Q: The target is an HD/PDEase domain-containing protein from Bacteroidota.

Target sequence: METALAKITAFADRAHGQQTRRYTPERYIVHPVRVMEICREYTSDEAVLAAALLHDVLEDTPVTRAAMTDFLLTVMPPETARRTVQLVEELTDVYVKDAYPHLNRKARKKREAARLATTSPDAQTVKYADLIDNGTEMIRHDPAFARLFLQEGKMLLGKITAGDPRLYQRALRTLDACLAAI

Starting binder sequence: MTEEEIKEMVREMSKLMTDEEVEDLIEDLENGIFDEDEPADSEEAKQFEEVRREHPDILIEVYKERLK

Here is the predicted structure of the unmutated complex.
Amino acid sequence: METALAKITAFADRAHGQQTRRYTPERYIVHPVRVMEICREYTSDEAVLAAALLHDVLEDTPVTRAAMTDFLLTVMPPETARRTVQLVEELTDVYVKDAYPHLNRKARKKREAARLATTSPDAQTVKYADLIDNGTEMIRHDPAFARLFLQEGKMLLGKITAGDPRLYQRALRTLDACLAAI
Amino acid sequence: MTEEEIKEMVREMSKLMTDEEVEDLIEDLENGIFDEDEPADSEEAKQFEEVRREHPDILIEVYKERLK
């Protein structure tokens, strides 16, 4: 598992290339690693941890599902690879601006929340960690946008209640504490 | 784009929205509320952003007509 996760991290880092975090000069990979480390506190499921590392690859990079699948088959069993790909697909936004230019951000986020409510418990667990990492980073750098993000996150948490219950409660507390601090 | 071209584009795209989405957008536009959003990549998305920013009165007119 440790060797597989290290190879997956390297693959994700290469896929993101020269991308940085929005608010810091850090390489983009620091975010998926933090998301995976949060998930690791609550599960040892290799597919969930791999999906955390890869959750932005299909959304933010030229890497295709087929290329990601081919890679995963080199580092994990076929059943685990298939589950990982399914989780990453569930975590990839559908209602993005370029596909839905007629919808404003609010409408797209409402549609995403409804979609995410239908995703697997494991995808929802990863999403909880994703919200925690983004929320805590954002309040330091852009409080006005952080308020919007946190309000959207609270709305989303109301819809995605099937994930790990302890991580769910952590996500709720984190977003509430962040909102109180700005 | 001419005003009429903008109206036709907005009419066509409003068909892809629910009544609730249209009602919410009218309310936001009337209150001067604009999304904080990432820059658009595609020319179509950039065009819609410009229309929402520069021509909110046209959007409101067409959206209200659609709800009738």

A: Every structure and binding outcome here is computed by prediction rather than measured.

Q: The first trial is D28S/S42Q. Binder D28, in helix 2, forms a salt bridge with target K106, and loop residue S42 packs and hydrogen-bonds against target D98. What happens?

A: Predicted affinity is essentially unchanged, so the starting design remains the template. S28 only grazes target N104, while Q42 keeps the packing and backbone hydrogen bond to D98. Binder D24 switches its salt bridge from target K110 to K106, which may compensate.

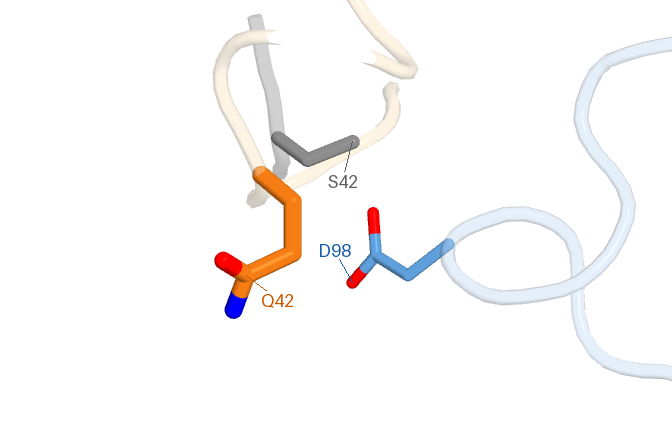
S42Q beside target D98, with the old side chain gray, the new one orange and target residues blue. Dashes in these pictures mark polar contacts in a single prediction; the text follows the consensus of the predictions, so the two can differ.

Q: What about E21H/D37A? E21, in helix 2, rests on target A107 and pairs with R111. D37, in the loop, packs against target K97 and R105 and pairs with K97 and R108.

A: Predicted affinity is far lower, and the binder cannot be placed reliably. Removing two acids that face basic residues is a plausible cause, but their effects cannot be separated.

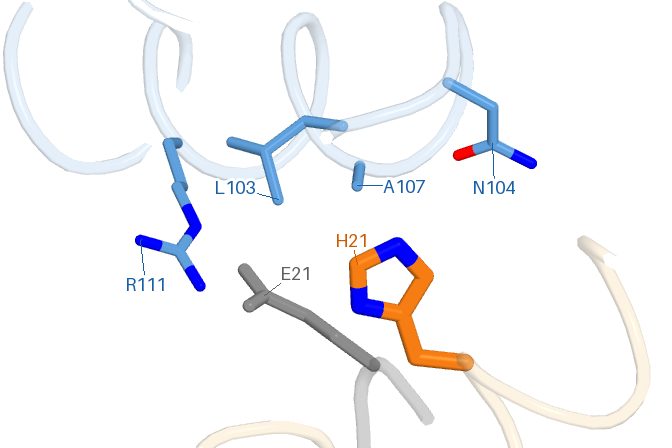
E21H with target L103, N104, A107 and R111.

Q: And E21R alone, replacing that same partner of target A107 and R111?

A: This too gives far lower predicted affinity and no dependable pose. Here position 21 alone is responsible, probably because a positive charge replaces the acid that complements R111.

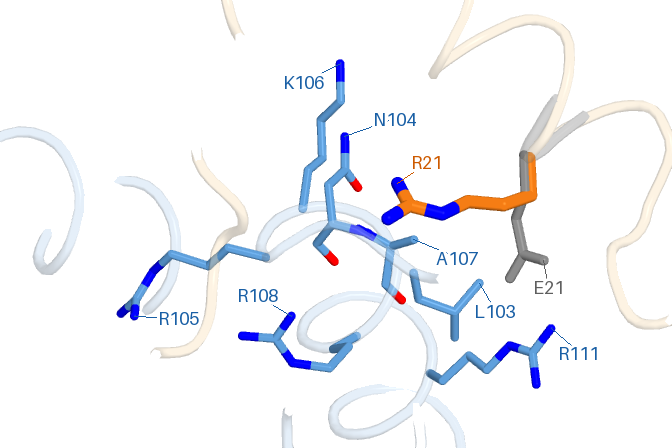
E21R laid onto the earlier design's pose, with target L103, N104, R105, K106, A107, R108 and R111.

Q: Next door in helix 2, E20 only brushes target K110. What does E20V do?

A: Predicted affinity holds about level, and the template stays. V20 has no lasting contact with the target, so this position seems to contribute little in this design.

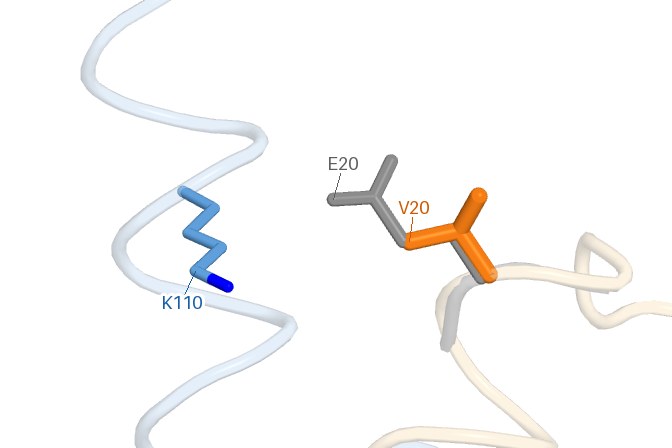
E20V near target K110.

Q: Now E38K/A45P. The backbone of loop residue E38 hydrogen-bonds to target K97, and A45, in helix 3, lies at the fringe of target K97, D98 and P101.

A: The pair lowers predicted affinity. Neither new residue holds a steady contact, and binder D41 and S42 lose their backbone hydrogen bonds to target D98. Lysine may be repelled by K97, or proline may distort the helix and the preceding loop.

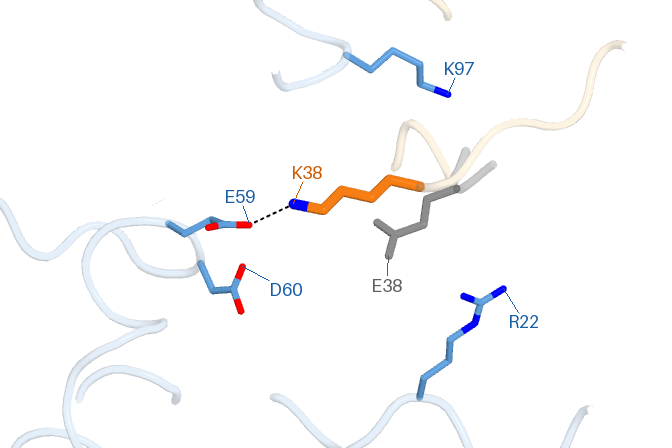
E38K with target R22, E59, D60 and K97.

Q: How does D41R fare? Loop residue D41 makes a backbone hydrogen bond to target D98, with the two negative charges close together.

A: Predicted affinity is much higher, and this becomes the template. R41 keeps the backbone bond and adds a salt bridge to D98, so repulsion apparently turns into attraction. Other contacts shift too: binder D35 gains a backbone hydrogen bond to target K97, and binder D24 takes over from D28 at target K106.

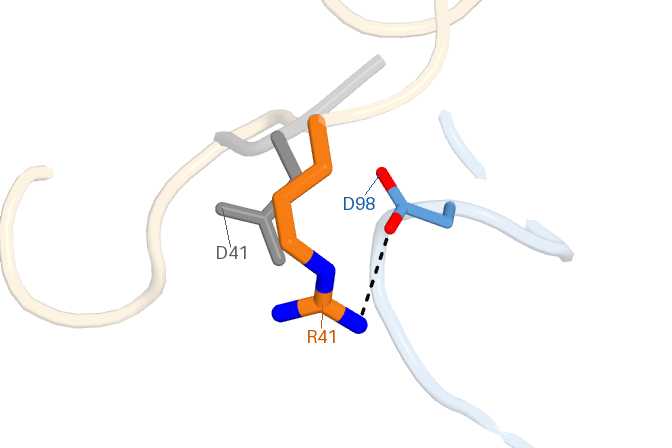
D41R beside target D98.

Q: A45M/F48L changes helix 3, where A45 skims target K97, D98 and P101, and F48 packs against target P101 and H102. What follows?

A: A large drop in predicted affinity. M45 packs against K97 and P101, but L48 keeps only P101, and binder R41 loses its salt bridge. Leucine may be too short to stand in for the ring against H102, or methionine may crowd the neighboring loop.

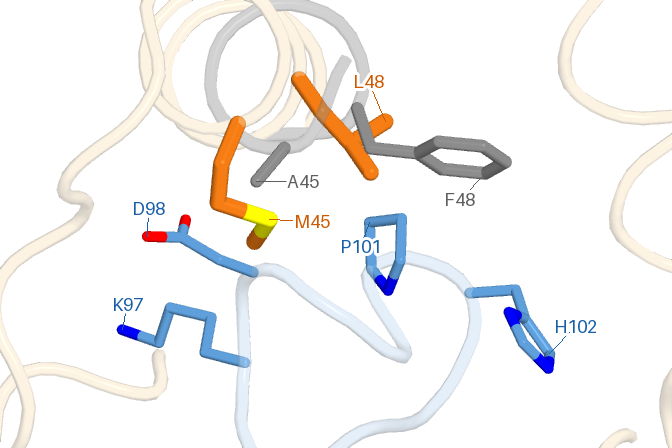
A45M/F48L with target K97, D98, P101 and H102.

Q: Take M17S/A45E/E49W. M17, between helices 1 and 2, packs against target H102 and L103. In helix 3, A45 sits lightly by target K97, D98 and P101, and E49 packs and pairs with K97.

A: Predicted affinity is far lower, with no trustworthy pose. The trial removes a hydrophobic side chain, puts an acid near D98 and takes one away from K97. Any of these could be costly.

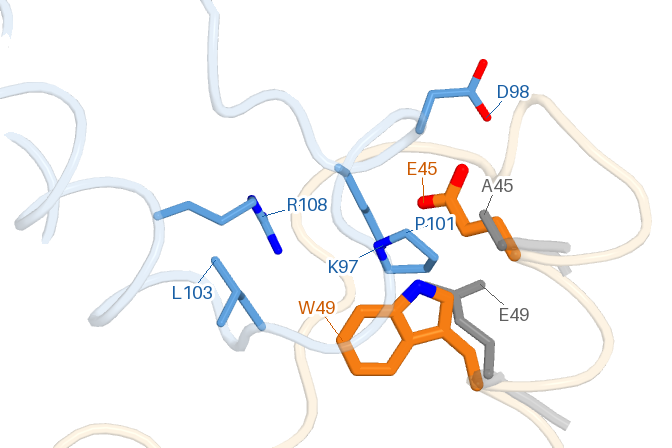
A45E/E49W with target K97, D98, P101, L103 and R108.

Q: What of L16K/E21F/R41L? L16, in helix 1, leans on target H102 and hydrogen-bonds to R111 through its backbone. E21 contacts target A107 and R111, and R41 pairs with target D98.

A: The binder has no convincing placement, and predicted affinity is much lower. Two acid-base pairs are removed, and a lysine arrives near R111. The result fits a need for E21 without isolating it.

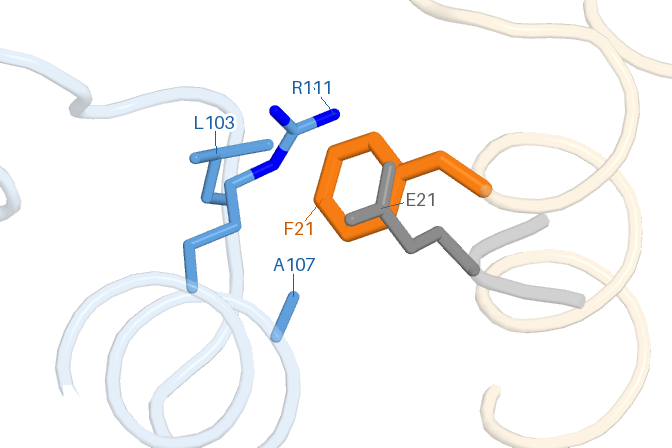
E21F with target L103, A107 and R111.

Q: Next is D28Q/A40S/R52F. D28 now hydrogen-bonds to target N104, loop residue A40 grazes target K97 and D98, and R52, in helix 3, hydrogen-bonds to the backbone of target P101.

A: Predicted affinity comes out lower. Q28 keeps the bond to N104 and S40 gains one to K97, but F52 hardly reaches P101 and H102, and binder D35 lets go of K97. Phenylalanine's ring cannot donate arginine's hydrogen bond, which may be part of the cost.

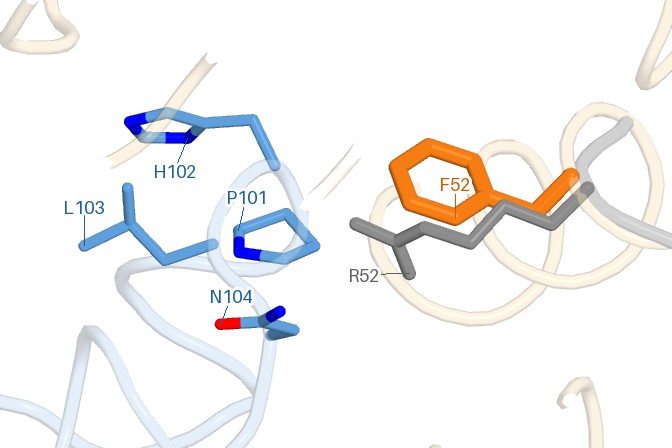
R52F with target P101, H102, L103 and N104.

Q: And D24S/S42T? D24, in helix 2, packs and pairs with target K106. S42 packs against target D98 and hydrogen-bonds to it through the backbone.

A: This design has higher predicted affinity and becomes the template. S24 hydrogen-bonds to target N104, and T42 adds a side-chain hydrogen bond to D98. Binder D35 also gains a salt bridge with target R105, and binder R52 a bond to the backbone of target L103. Small hydroxyl side chains seem to fit here, though neither replacement can be credited alone.

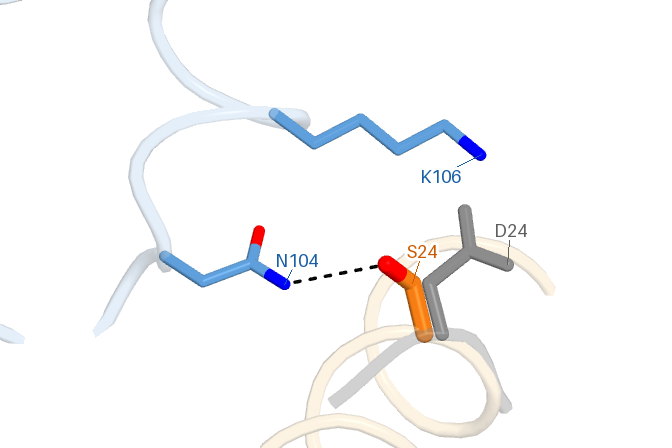
D24S with target N104 and K106.

Q: What does M17T do by itself, where methionine packs against target H102 and L103?

A: It gives lower predicted affinity. T17 makes only glancing contact with H102, L103 and R111, and binder D35 loses its bridge to target R105. The short, branched side chain probably cannot fill the space methionine occupies.

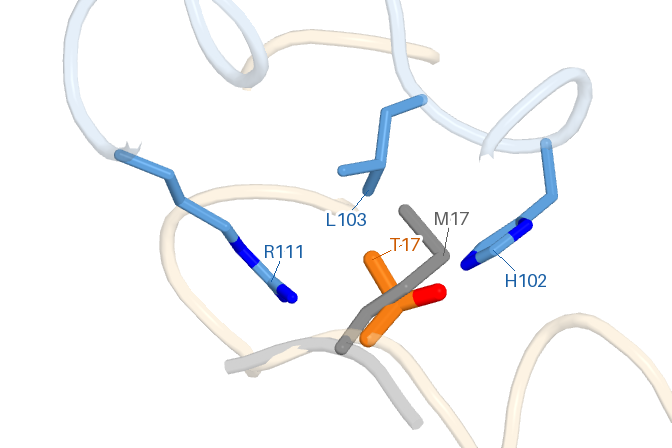
M17T with target H102, L103 and R111.

Q: Consider E20D/E21K in helix 2. In this template E20 forms a salt bridge with target K110, while E21 still contacts target A107 and R111.

A: Predicted affinity is far lower, and no reliable pose emerges. E20D preserves the charge, whereas E21K reverses it just as E21R does, making position 21 the likelier cause.

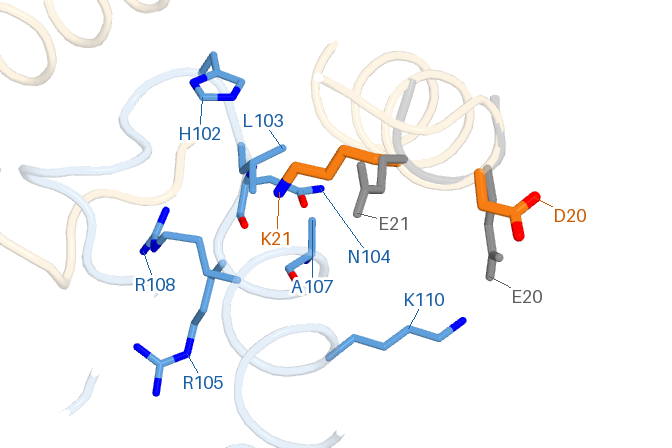
E20D/E21K laid onto the earlier design's pose, with target H102, L103, N104, R105, A107, R108 and K110.

Q: Then L25A/D37Y/E43P. L25, in helix 2, packs against target N104. D37 now packs against target R22 and F145, with a salt bridge and a backbone hydrogen bond to R22. E43, in helix 3, has no lasting target contact.

A: Predicted affinity is higher, and all three replacements enter the template. Y37 gives up the salt bridge but keeps the backbone bond, and packs against target F145 and L148, a hydrophobic patch well suited to a ring. A25 only skims N104. P43 makes no steady contact, though proline may stabilize the start of its helix. Any of the three could contribute.

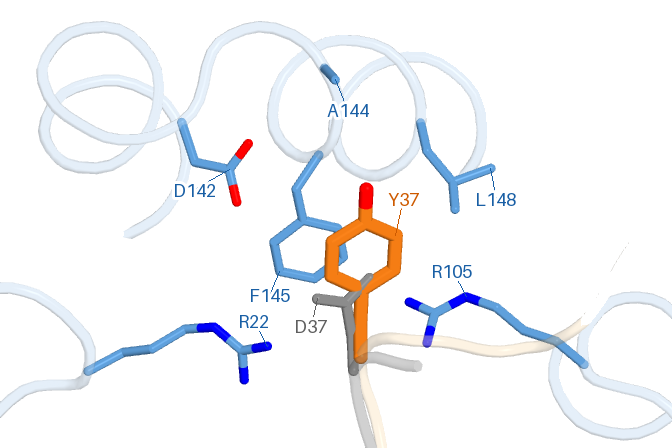
D37Y with target R22, R105, D142, A144, F145 and L148.

Q: How about S24T/D35N? S24 hydrogen-bonds to target N104 through both side chain and backbone. Loop residue D35 has salt bridges to target K97, R105 and R108, plus a backbone bond to K97.

A: The result is much lower predicted affinity. T24 scarcely reaches N104, and N35 just brushes target R105 and L148. Asparagine keeps the shape of aspartate but not the charge, which probably matters among three basic residues. Threonine's extra methyl may also disturb the fit at N104.

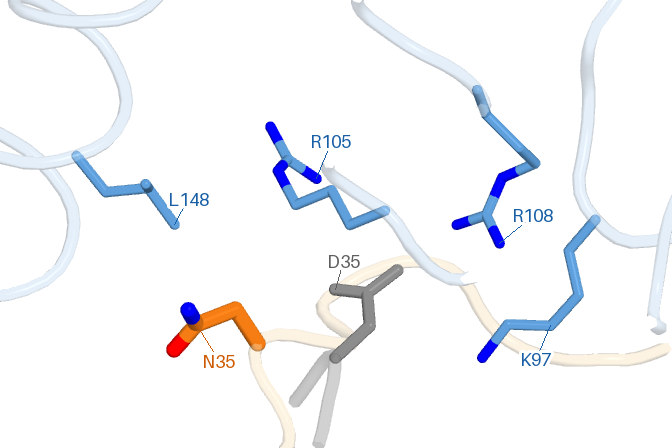
D35N with target K97, R105, R108 and L148.

Q: Now E38H/E49T. E38 packs and hydrogen-bonds against target K97 and pairs with target R108, while E49 pairs with K97.

A: Predicted affinity is lower. H38 keeps a backbone bond to K97 and gains a hydrogen bond to target R22, but T49 nearly loses touch with K97. Both salt bridges go, and binder Y37 slips off target L148. The new hydrogen bonding apparently does not make up for these losses.

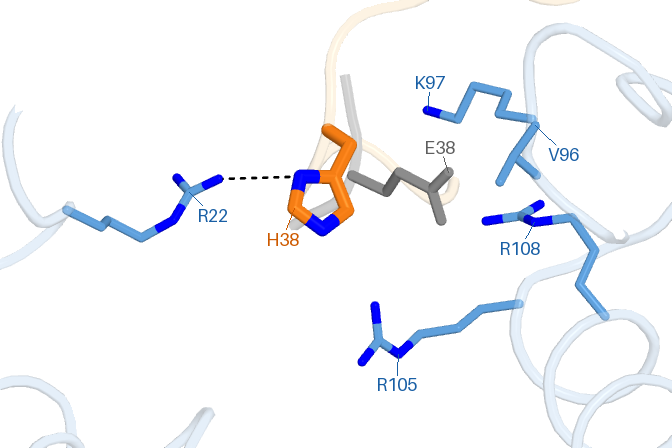
E38H with target R22, V96, K97, R105 and R108.

Q: What about M17Y/P39Q? M17 now packs against target H102 alone, and loop residue P39 lies at the edge of target K97 and D98.

A: Together they lower predicted affinity. Y17 packs against H102 and L103, but binder L16 loses its contact with H102, and Q39 remains peripheral. The contacts do not clearly explain the result, though the ring may displace L16 or the loop may loosen without proline.

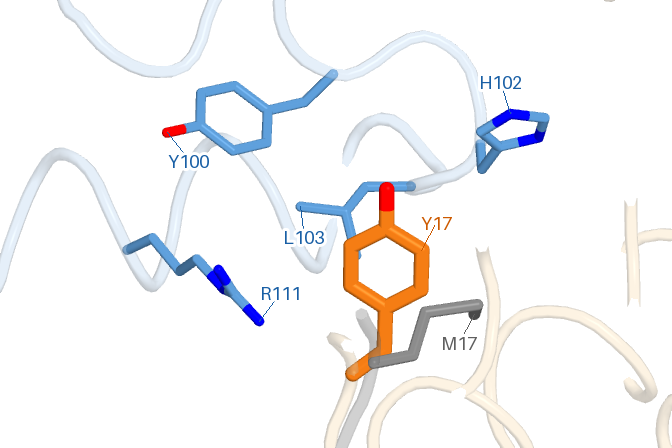
M17Y with target Y100, H102, L103 and R111.

Q: Which design is best overall?

A: The template carrying D24S/L25A/D37Y/D41R/S42T/E43P. Its predicted affinity is far higher than that of the starting design, and its interface is modelled with confidence.

Final binder sequence: MTEEEIKEMVREMSKLMTDEEVESAIEDLENGIFDEYEPARTPEAKQFEEVRREHPDILIEVYKERLK

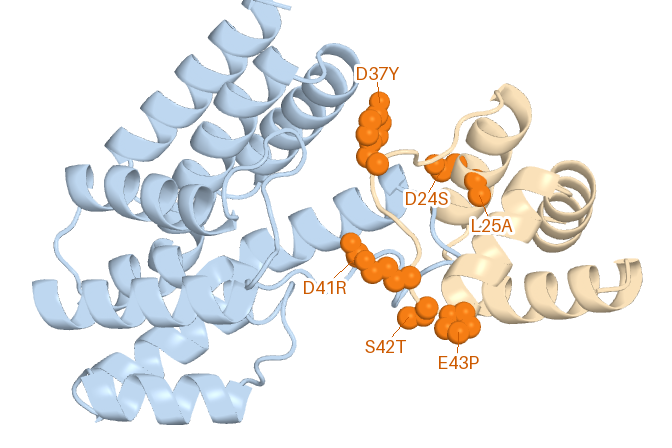
The final complex, with the target pale blue, the binder pale orange and side chains that differ from the start as orange spheres.

Q: What does this target want from a binder?

A: The predictions favor acids facing its basic residues: binder E21 at target R111, and binder D35, E38 and E49 around target K97, R105 and R108. Target D98 calls for the opposite, and arginine at binder position 41 gives the clearest single gain. Its salt bridge is absent from the final model, so relieving the repulsion may be what counts most.

They also favor hydrophobic packing, with binder M13, L16, M17 and F48 around target P101 and H102, and binder Y37 on target F145 and L148. Hydrogen bonds complete the interface, from binder S24 and D28 to target N104, binder T42 to target D98, and binder R52 to the backbone of target P101.

The clearest things to avoid in the binder are a positive charge at 21, an acid at 41 and a short side chain at 17. Removing the acids at 35, 38 or 49, the ring at 48 or the arginine at 52 also looks unfavorable, although that evidence comes only from combined replacements.